# Antibody variants against an Electrothrix MJ0042 family protein

Target, an MJ0042 family finger-like domain-containing protein from Electrothrix: MENKPAKPKIDFEIDDNANAALVISCGNCSTATKIPSEELSPDSHIKCSGCNYAFEITADDITAIKQYLDDAKKML

Starting antibody Fv: VH: EVQLVESGGGLVQPGGSLRLSCAASGFTLSKYVMHWVRQAPGKGLEWVASILLRRGSTSYADSVKGRFTISADTSKNTAYLQMNSLRAEDTAVYYCARGGPGTKRILGALIFPYWGQGTLVTVSS VL: DIQMTQSPSSLSASVGDRVTITCRASQSIAFFLAWYQQKPGSAPSLLIYSAFTLQSGVPSRFSGSRSGTDFTLTISSLQPEDFATYYCQQGFTFTTFTFGQGTKVEIK

The two are predicted to dock like this:
């Protein structure tokens, strides 16, 4: 049986010290993978820390995500 | 259960002022992002303002900046929208909405899962 | 500011039809797109967030998809309770939130 992976749930965290991270809950194994915002680069290939599935996140997506996290740090 | 109840709408002349209230129950207001969204009769949804209550950060649509102020009284678990210098184009049903927590796991701040019933503001000579 | 352009503005369909509504963002918003349903006289209700995640309690006939900045809401088999107006919404920036202009789905 050949099924496409369930789509990930994408969220973000900002802690009390204004550290921001991307949080991806894997559609295959449900493991949450947390990537600090300073470790994101457009060339990143983000994989699930539980099952090593490579998430489909483009360079344009990463650029947009970094801008979002920078803005959120100012507001939160 | 989460409930949001708007009040304070009514008829007002151009240039006038109104204060809308959003009484919250079923959750602690101070932990969340609160929003106002309006809908002119027969038209679509327009975001108006947000307040991130943990820090008191606010943001406004360009169409209302300088005229509207979002605020909250956490002791009354109530959010407010002070509307000054009202114009005919401000005529709308005003909804308050709850986003997600203002800390940790902030995706909910980007979406509006809970809405009040709305209160009608009519700005007319 | 980020503009959200919905199409069509309205459509007529029959119960059982597959319905597709599209929403285009004026710039990249990654996955930060939500869909809402609004019935006359009621507040909107959240259907889908993060482009493709169904809100709790939403029937599986609703689905969302994305291609770049083009987002699609699909109702696989329209039901009588699905006649409503649908809005997309970007929540990418904390300084502005933008809705599409809406798509009214009417009974044929």
């Amino acid at each position: 049986m050949e099924n496409k992976p369930a789509k990930p749930k994408i969220d973000f965290e900002i802690d009390d010290n204004a550290n921001a991270a991307l949080v991806i809950s894997c559609g295959n194994c449900s493991t949450a993978t947390k990537i600090p915002s300073e470790e994101l680069s457009p060339d990143s290939h983000i994989k699930c820390s539980g099952c090593n599935y490579a998430f489909e996140i483009t360079a344009d997506d990463i650029t947009a995500i970094k801008q979002y996290l920078d803005d959120a740090k100012k507001m939160l | 259960e989460v409930q949001l109840v708007e009040s304070g709408g009514g008829l007002v002349q151009p240039g006038g002022s109104l204060r809308l209230s959003c009484a919250a129950s079923g959750f602690t207001l101070s932990k969340y992002v609160m929003h106002w969204v309006r809908q002119a009769p027969g038209k679509g949804l327009e975001w108006v303002a947000s307040i991130l209550l943990r820090r008191g950060s606010t943001s406004y649509a360009d169409s209302v900046k300088g005229r509207f102020t979002i605020s909250a009284d956490t002791s009354k678990n109530t959010a407010y929208l002070q509307m000054n210098s009202l114009r005919a184009e401000d005529t709308a049903v005003y909804y308050c909405a709850r986003g997600g927590p203002g800390t940790k796991r902030i995706l909910g701040a980007l979406i509006f899962p809970y809405w009040g019933q709305g209160t009608l503001v009519t700005v007319s000579s | 500011d980020i503009q959200m352009t919905q199409s069509p503005s309205s459509l007529s369909a029959s119960v059982g039809d597959r319905v597709t509504i599209t929403c285009r963002a004026s710039q990249s918003i990654a996955f930060f797109l939500a869909w809402y349903q609004q019935k006359p006289g009621s507040a909107p209700s959240l259907l889908i967030y993060s482009a493709f995640t169904l809100q709790s309690g939403v029937p599986s006939r609703f689905s969302g998809s994305r291609s770049g900045t083009d987002f699609t809401l699909t109702i696989s088999s329209l039901q009588p309770e699905d006649f409503a107006t649908y809005y997309c919404q970007q929540g990418f920036t904390f300084t502005t939130f933008t809705f599409g202009q809406g798509t009214k789905v009417e009974i044929k």

The site joined a strand, K9 to D15, and its flanking loops to a helical face running from D60 toward the terminal L76. Heavy-chain CDR3 paired with the strand, while light-chain aromatics lay against the helix.

Binder residues are marked HC (heavy chain) or LC (light chain), and unmarked residues are the target's. Numbering is sequential along each chain. All structures and binding outcomes were computed, with nothing measured.

## 1. HC S57R + HC K104R + LC A30P + LC F92Y

Introduced into the starting Fv, these four replacements tightened predicted binding. HC R57 hydrogen-bonded to the backbone of K74 and M75, where serine had only grazed M75. LC P30 settled against D61, A64 and I65, and LC Y92 added contact with Y68 and a hydrogen bond to the A64 backbone. HC R104 kept the main-chain pairing with I14.

Closer engagement of the helix probably helped, though no single replacement could be credited. This variant became the reference, the best design so far and the basis for further changes.

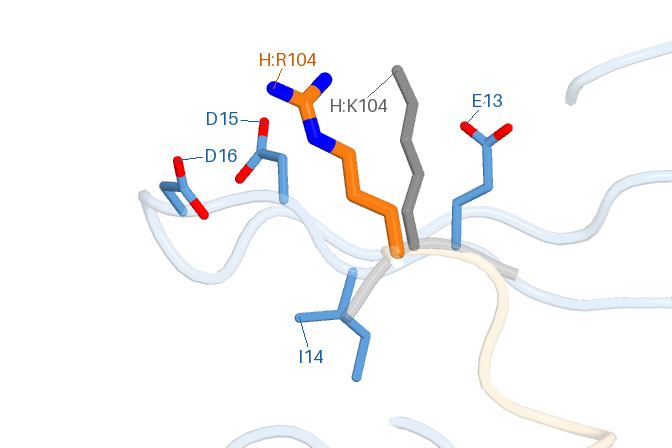
HC K104R beside E13, I14, D15 and D16, with the old side chain gray, the new one orange and target residues blue. The close-ups each come from a single predicted structure, whose polar contacts are dashed; a bond that most other predictions lack is treated as absent in the text.

## 2. HC I106L + HC L107F + HC L110Y + LC F32L

This variant was predicted to bind about as well as the reference. In CDR3, HC L106 stayed on F12, I14 and L76 but left Y68, which HC Y110 hardly reached. HC F107 lost a backbone hydrogen bond to D11, while LC L32 still met F12 and Y68. The losses were either minor or offset, and nothing was retained.

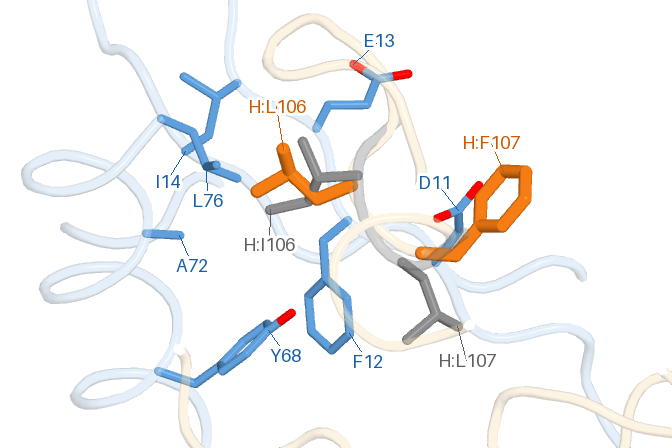
HC I106L + HC L107F with D11 to I14, Y68, A72 and L76.

## 3. HC L52F + LC Y49R + LC F52I + LC F94R

The prediction was that these replacements left binding essentially unchanged. LC R49 and LC R94 formed salt bridges with D11 and D71 respectively, HC F52 added M75, and LC I52 traded K7 for P8 and I10. However, LC R94 gave up L76, and HC R105 no longer rested against D11 and E13. Gains and losses may have cancelled, and the reference stood.

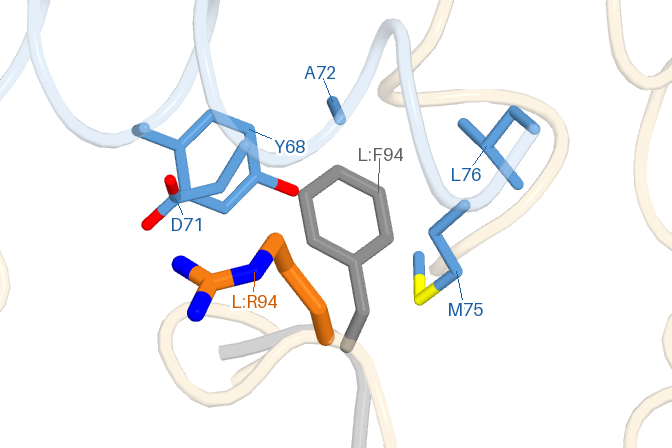
LC F94R with Y68, D71, A72, M75 and L76.

## 4. LC Y49R

Computed affinity was maintained after LC Y49R alone. This framework tyrosine had made no consistent contact. Arginine reached D11 to form a salt bridge but also approached K9, whose like charge plausibly offset the attraction. It was not kept.

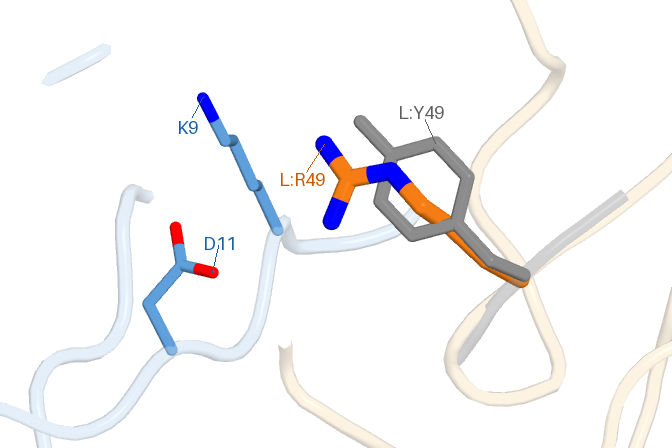
LC Y49R with K9 and D11.

## 5. LC P30R

Built into the reference, LC P30R loosened predicted binding. The CDR1 proline had fitted against D61, A64 and I65, whereas arginine held only A64 and made no salt bridge. LC Y92 also lost its hydrogen bond to A64. Despite new contacts from HC CDR3, the compact ring seemed to suit the helix better, and proline stayed.

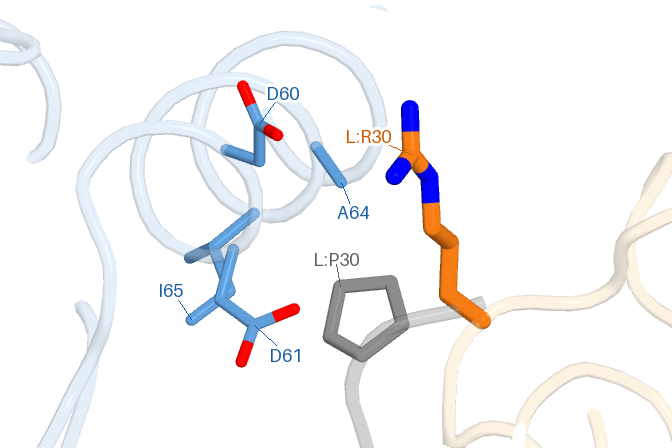
LC P30R with D60, D61, A64 and I65.

## 6. HC R57Y + HC I106V + LC F32Y + LC Y92L

This variant bound far worse in the prediction and was dropped. The shorter HC V106 lost both the backbone pairing with F12 and its place among F12, I14, Y68 and L76. LC L92 only brushed A64 and Y68, and HC Y57 lacked arginine's hydrogen bonds. LC Y32 kept its partners. Weakening strand and helix contacts together was a likely cause, though the contributions could not be separated.

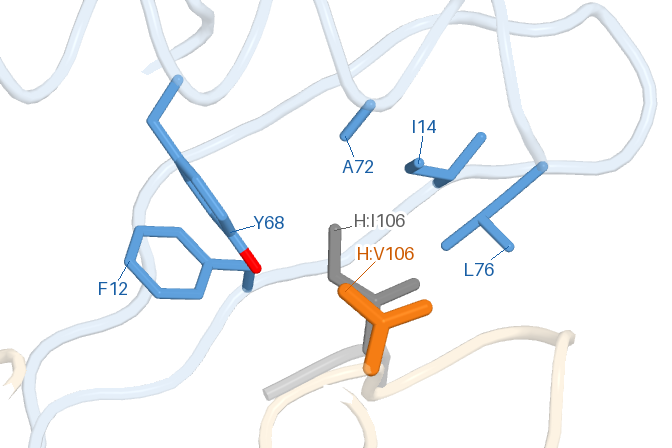
HC I106V with F12, I14, Y68, A72 and L76.

## 7. LC F32L + LC G91Q + LC Y92D + LC F94L

The expectation from modelling was that this set weakened binding. LC D92 lost hold of A64 and Y68. LC L94 touched only D71, where phenylalanine had also covered Y68, A72, M75 and L76. Contacts at LC positions 32 and 91 were unchanged, which pointed toward the two missing CDR3 rings without isolating either. The reference stood.

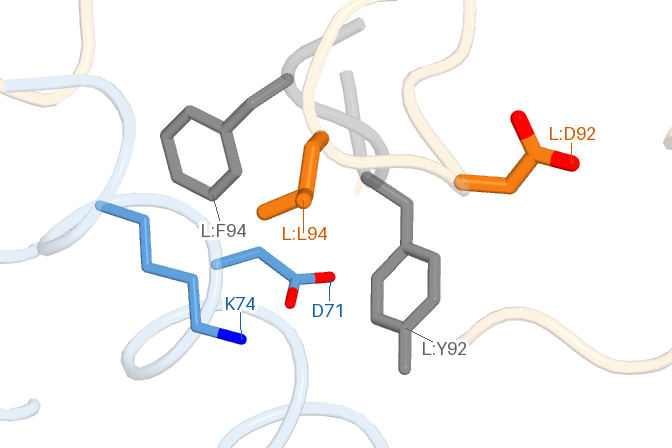
LC F94L + LC Y92D with D71 and K74, the old binder superimposed on the new pose.

## 8. LC F32N

Predicted affinity increased greatly after LC F32N. The CDR1 phenylalanine had lain against F12 and Y68, which asparagine scarcely reached, and the only added contact was between LC F52 and P8. The contacts did not explain so large a gain, although a smaller polar residue may have eased crowding. This variant became the reference.

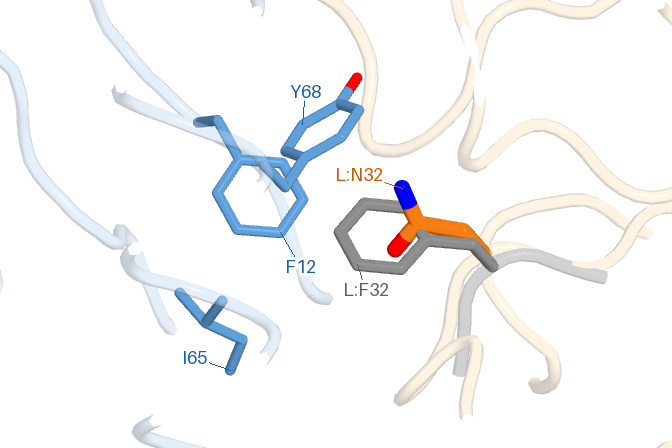
LC F32N with F12, I65 and Y68.

## 9. HC L107G

Placed in the new reference, HC L107G tightened modelled binding. Leucine's only steady contact had been a backbone hydrogen bond to D11, which glycine preserved. HC R105 gained V23, while HC R57 lost its hydrogen bond to M75. Removing an idle side chain may have let CDR3 sit more comfortably along the strand. The glycine was carried forward.

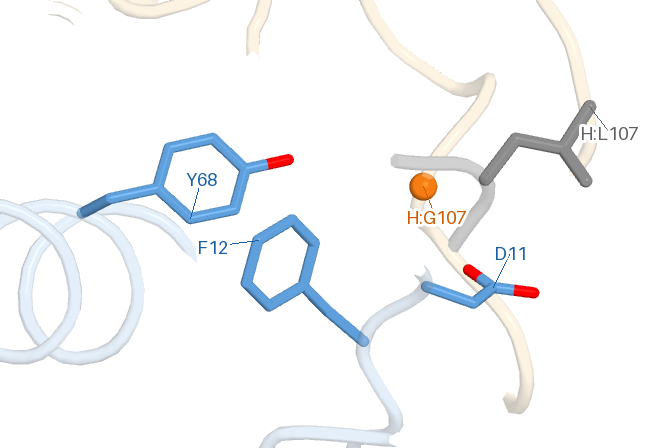
HC L107G with D11, F12 and Y68.

## 10. LC T53Y

The LC T53Y variant was predicted to bind far worse. Tyrosine kept the CDR2 threonine's contact with K9, adding P8 and a hydrogen bond to the K9 backbone. But packing was lost between LC S50 and I10, LC F52 and P8, and HC A109 and L76. The large ring apparently made its contacts at the expense of the wider fit, and threonine stayed.

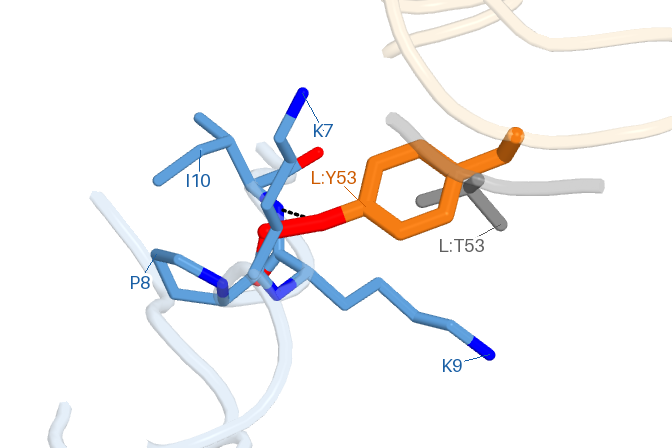
LC T53Y with K7, P8, K9 and I10.

## 11. HC I106L

Modelling suggested that HC I106L alone weakened binding. Leucine held F12 and I14 and gained backbone hydrogen bonds to D11 and Y68, but no longer nestled against Y68 and L76. Isoleucine's branching seemed better shaped to span strand and helix, so it was kept. Variant 2 had tolerated this leucine, but alongside other replacements and on an earlier reference.

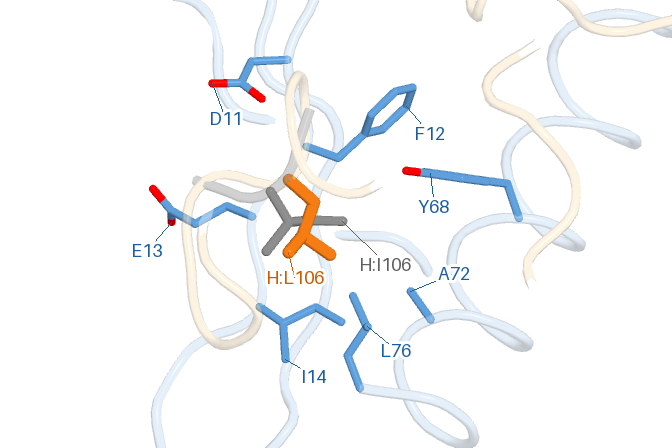
HC I106L with D11 to I14, Y68, A72 and L76.

## 12. HC R57Y

Expected affinity held roughly level after HC R57Y. The CDR2 tyrosine stayed on M75 but lost the hydrogen bond to K74, perhaps compensated by HC R55 moving against both residues. This replacement therefore seemed unlikely to explain variant 6 by itself. Arginine remained in the reference.

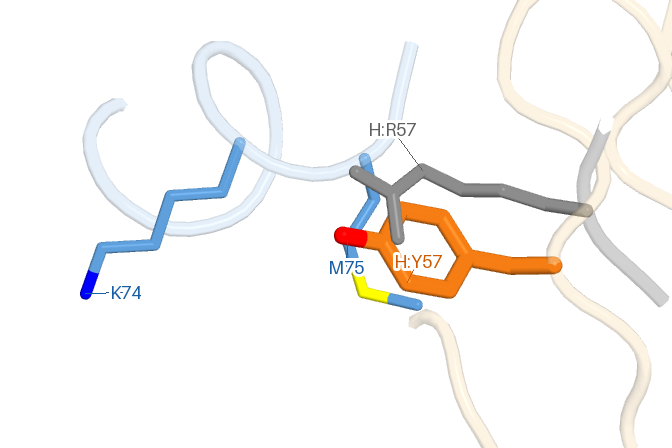
HC R57Y with K74 and M75.

## 13. LC S50F

Engineered into the reference, LC S50F loosened predicted binding. The CDR2 serine had touched I10 and hydrogen-bonded to its backbone. Phenylalanine gave up that bond and spread across I10, D11 and F12. HC R105 gained a salt bridge with D11 but left V23, and LC T53 left K9. The ring may have displaced its neighbours, and it was not retained.

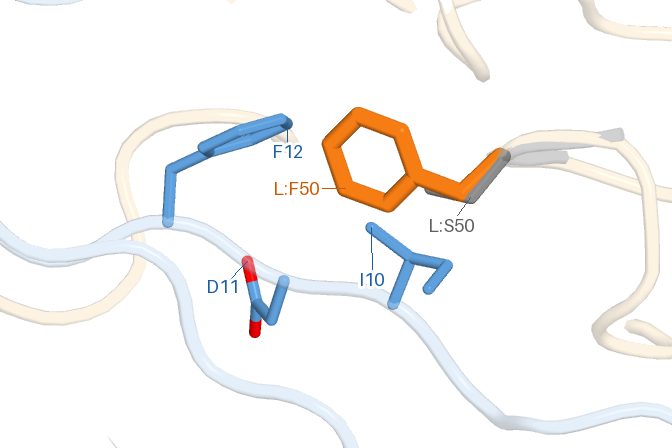
LC S50F with I10, D11 and F12.

## 14. LC S50L

The LC S50L variant was computed to bind about as well as the reference. Leucine also lost the hydrogen bond, but met I10 and F12 without disturbing other contacts. This suggested that phenylalanine's bulk or shape had mattered more than the missing bond. Serine stayed.

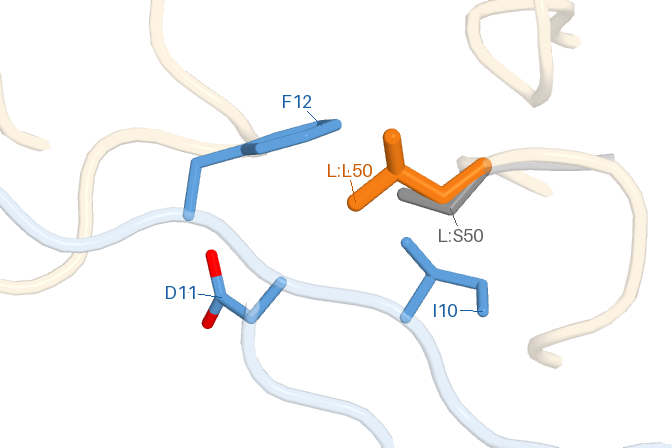
LC S50L with I10, D11 and F12.

## 15. LC F52K

The prediction was that LC F52K weakened binding sharply. The CDR2 phenylalanine had rested on K7 and P8, whereas lysine left both and only skimmed D61. Across the site, HC L52, HC R54 and HC A109 lost contacts with L76, although the light chain gained some on the helix. Removing a nonpolar surface and putting positive charge near K7 may have shifted the pose. The replacement was discarded.

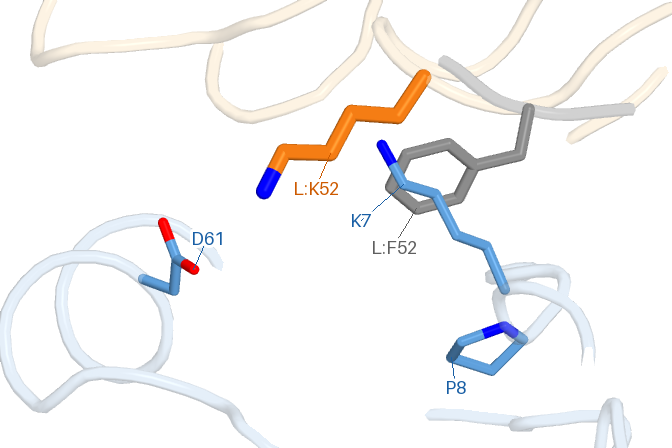
LC F52K with K7, P8 and D61.

## Final design

Variant 9 was the best overall, with predicted binding far better than the start. It carried HC S57R + HC K104R + HC L107G + LC A30P + LC F32N + LC F92Y.

Final sequence: VH: EVQLVESGGGLVQPGGSLRLSCAASGFTLSKYVMHWVRQAPGKGLEWVASILLRRGRTSYADSVKGRFTISADTSKNTAYLQMNSLRAEDTAVYYCARGGPGTRRIGGALIFPYWGQGTLVTVSS VL: DIQMTQSPSSLSASVGDRVTITCRASQSIPFNLAWYQQKPGSAPSLLIYSAFTLQSGVPSRFSGSRSGTDFTLTISSLQPEDFATYYCQQGYTFTTFTFGQGTKVEIK

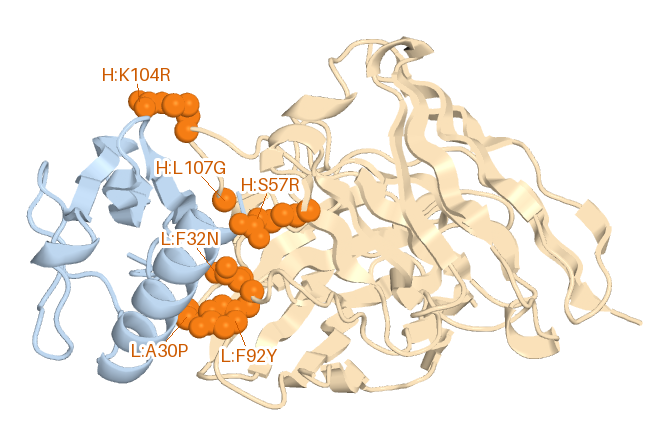
The final complex, with the target pale blue, the binder pale orange and side chains that differ from the start as orange spheres.

## What the predictions favored

At the centre, the predictions favored HC CDR3 pairing with the backbone of F12 and I14, with isoleucine at HC 106 reaching across to Y68 and L76. On the helix, they favored compact LC P30 and aromatic LC Y92 and LC F94, although those two aromatics were only changed in combinations. Beside K7 and P8, LC 52 appeared to need a hydrophobic side chain. HC 57 accepted arginine or tyrosine against M75.

Smaller residues were preferred at several surrounding positions: asparagine at LC 32, glycine at HC 107 and threonine at LC 53. The changes to avoid were aromatic bulk at LC 50 or LC 53, positive charge at LC 30 or LC 52, and reshaping HC I106. An added salt bridge or hydrogen bond did not reliably improve predicted binding, and preserving the fit across strand and helix appeared to matter more.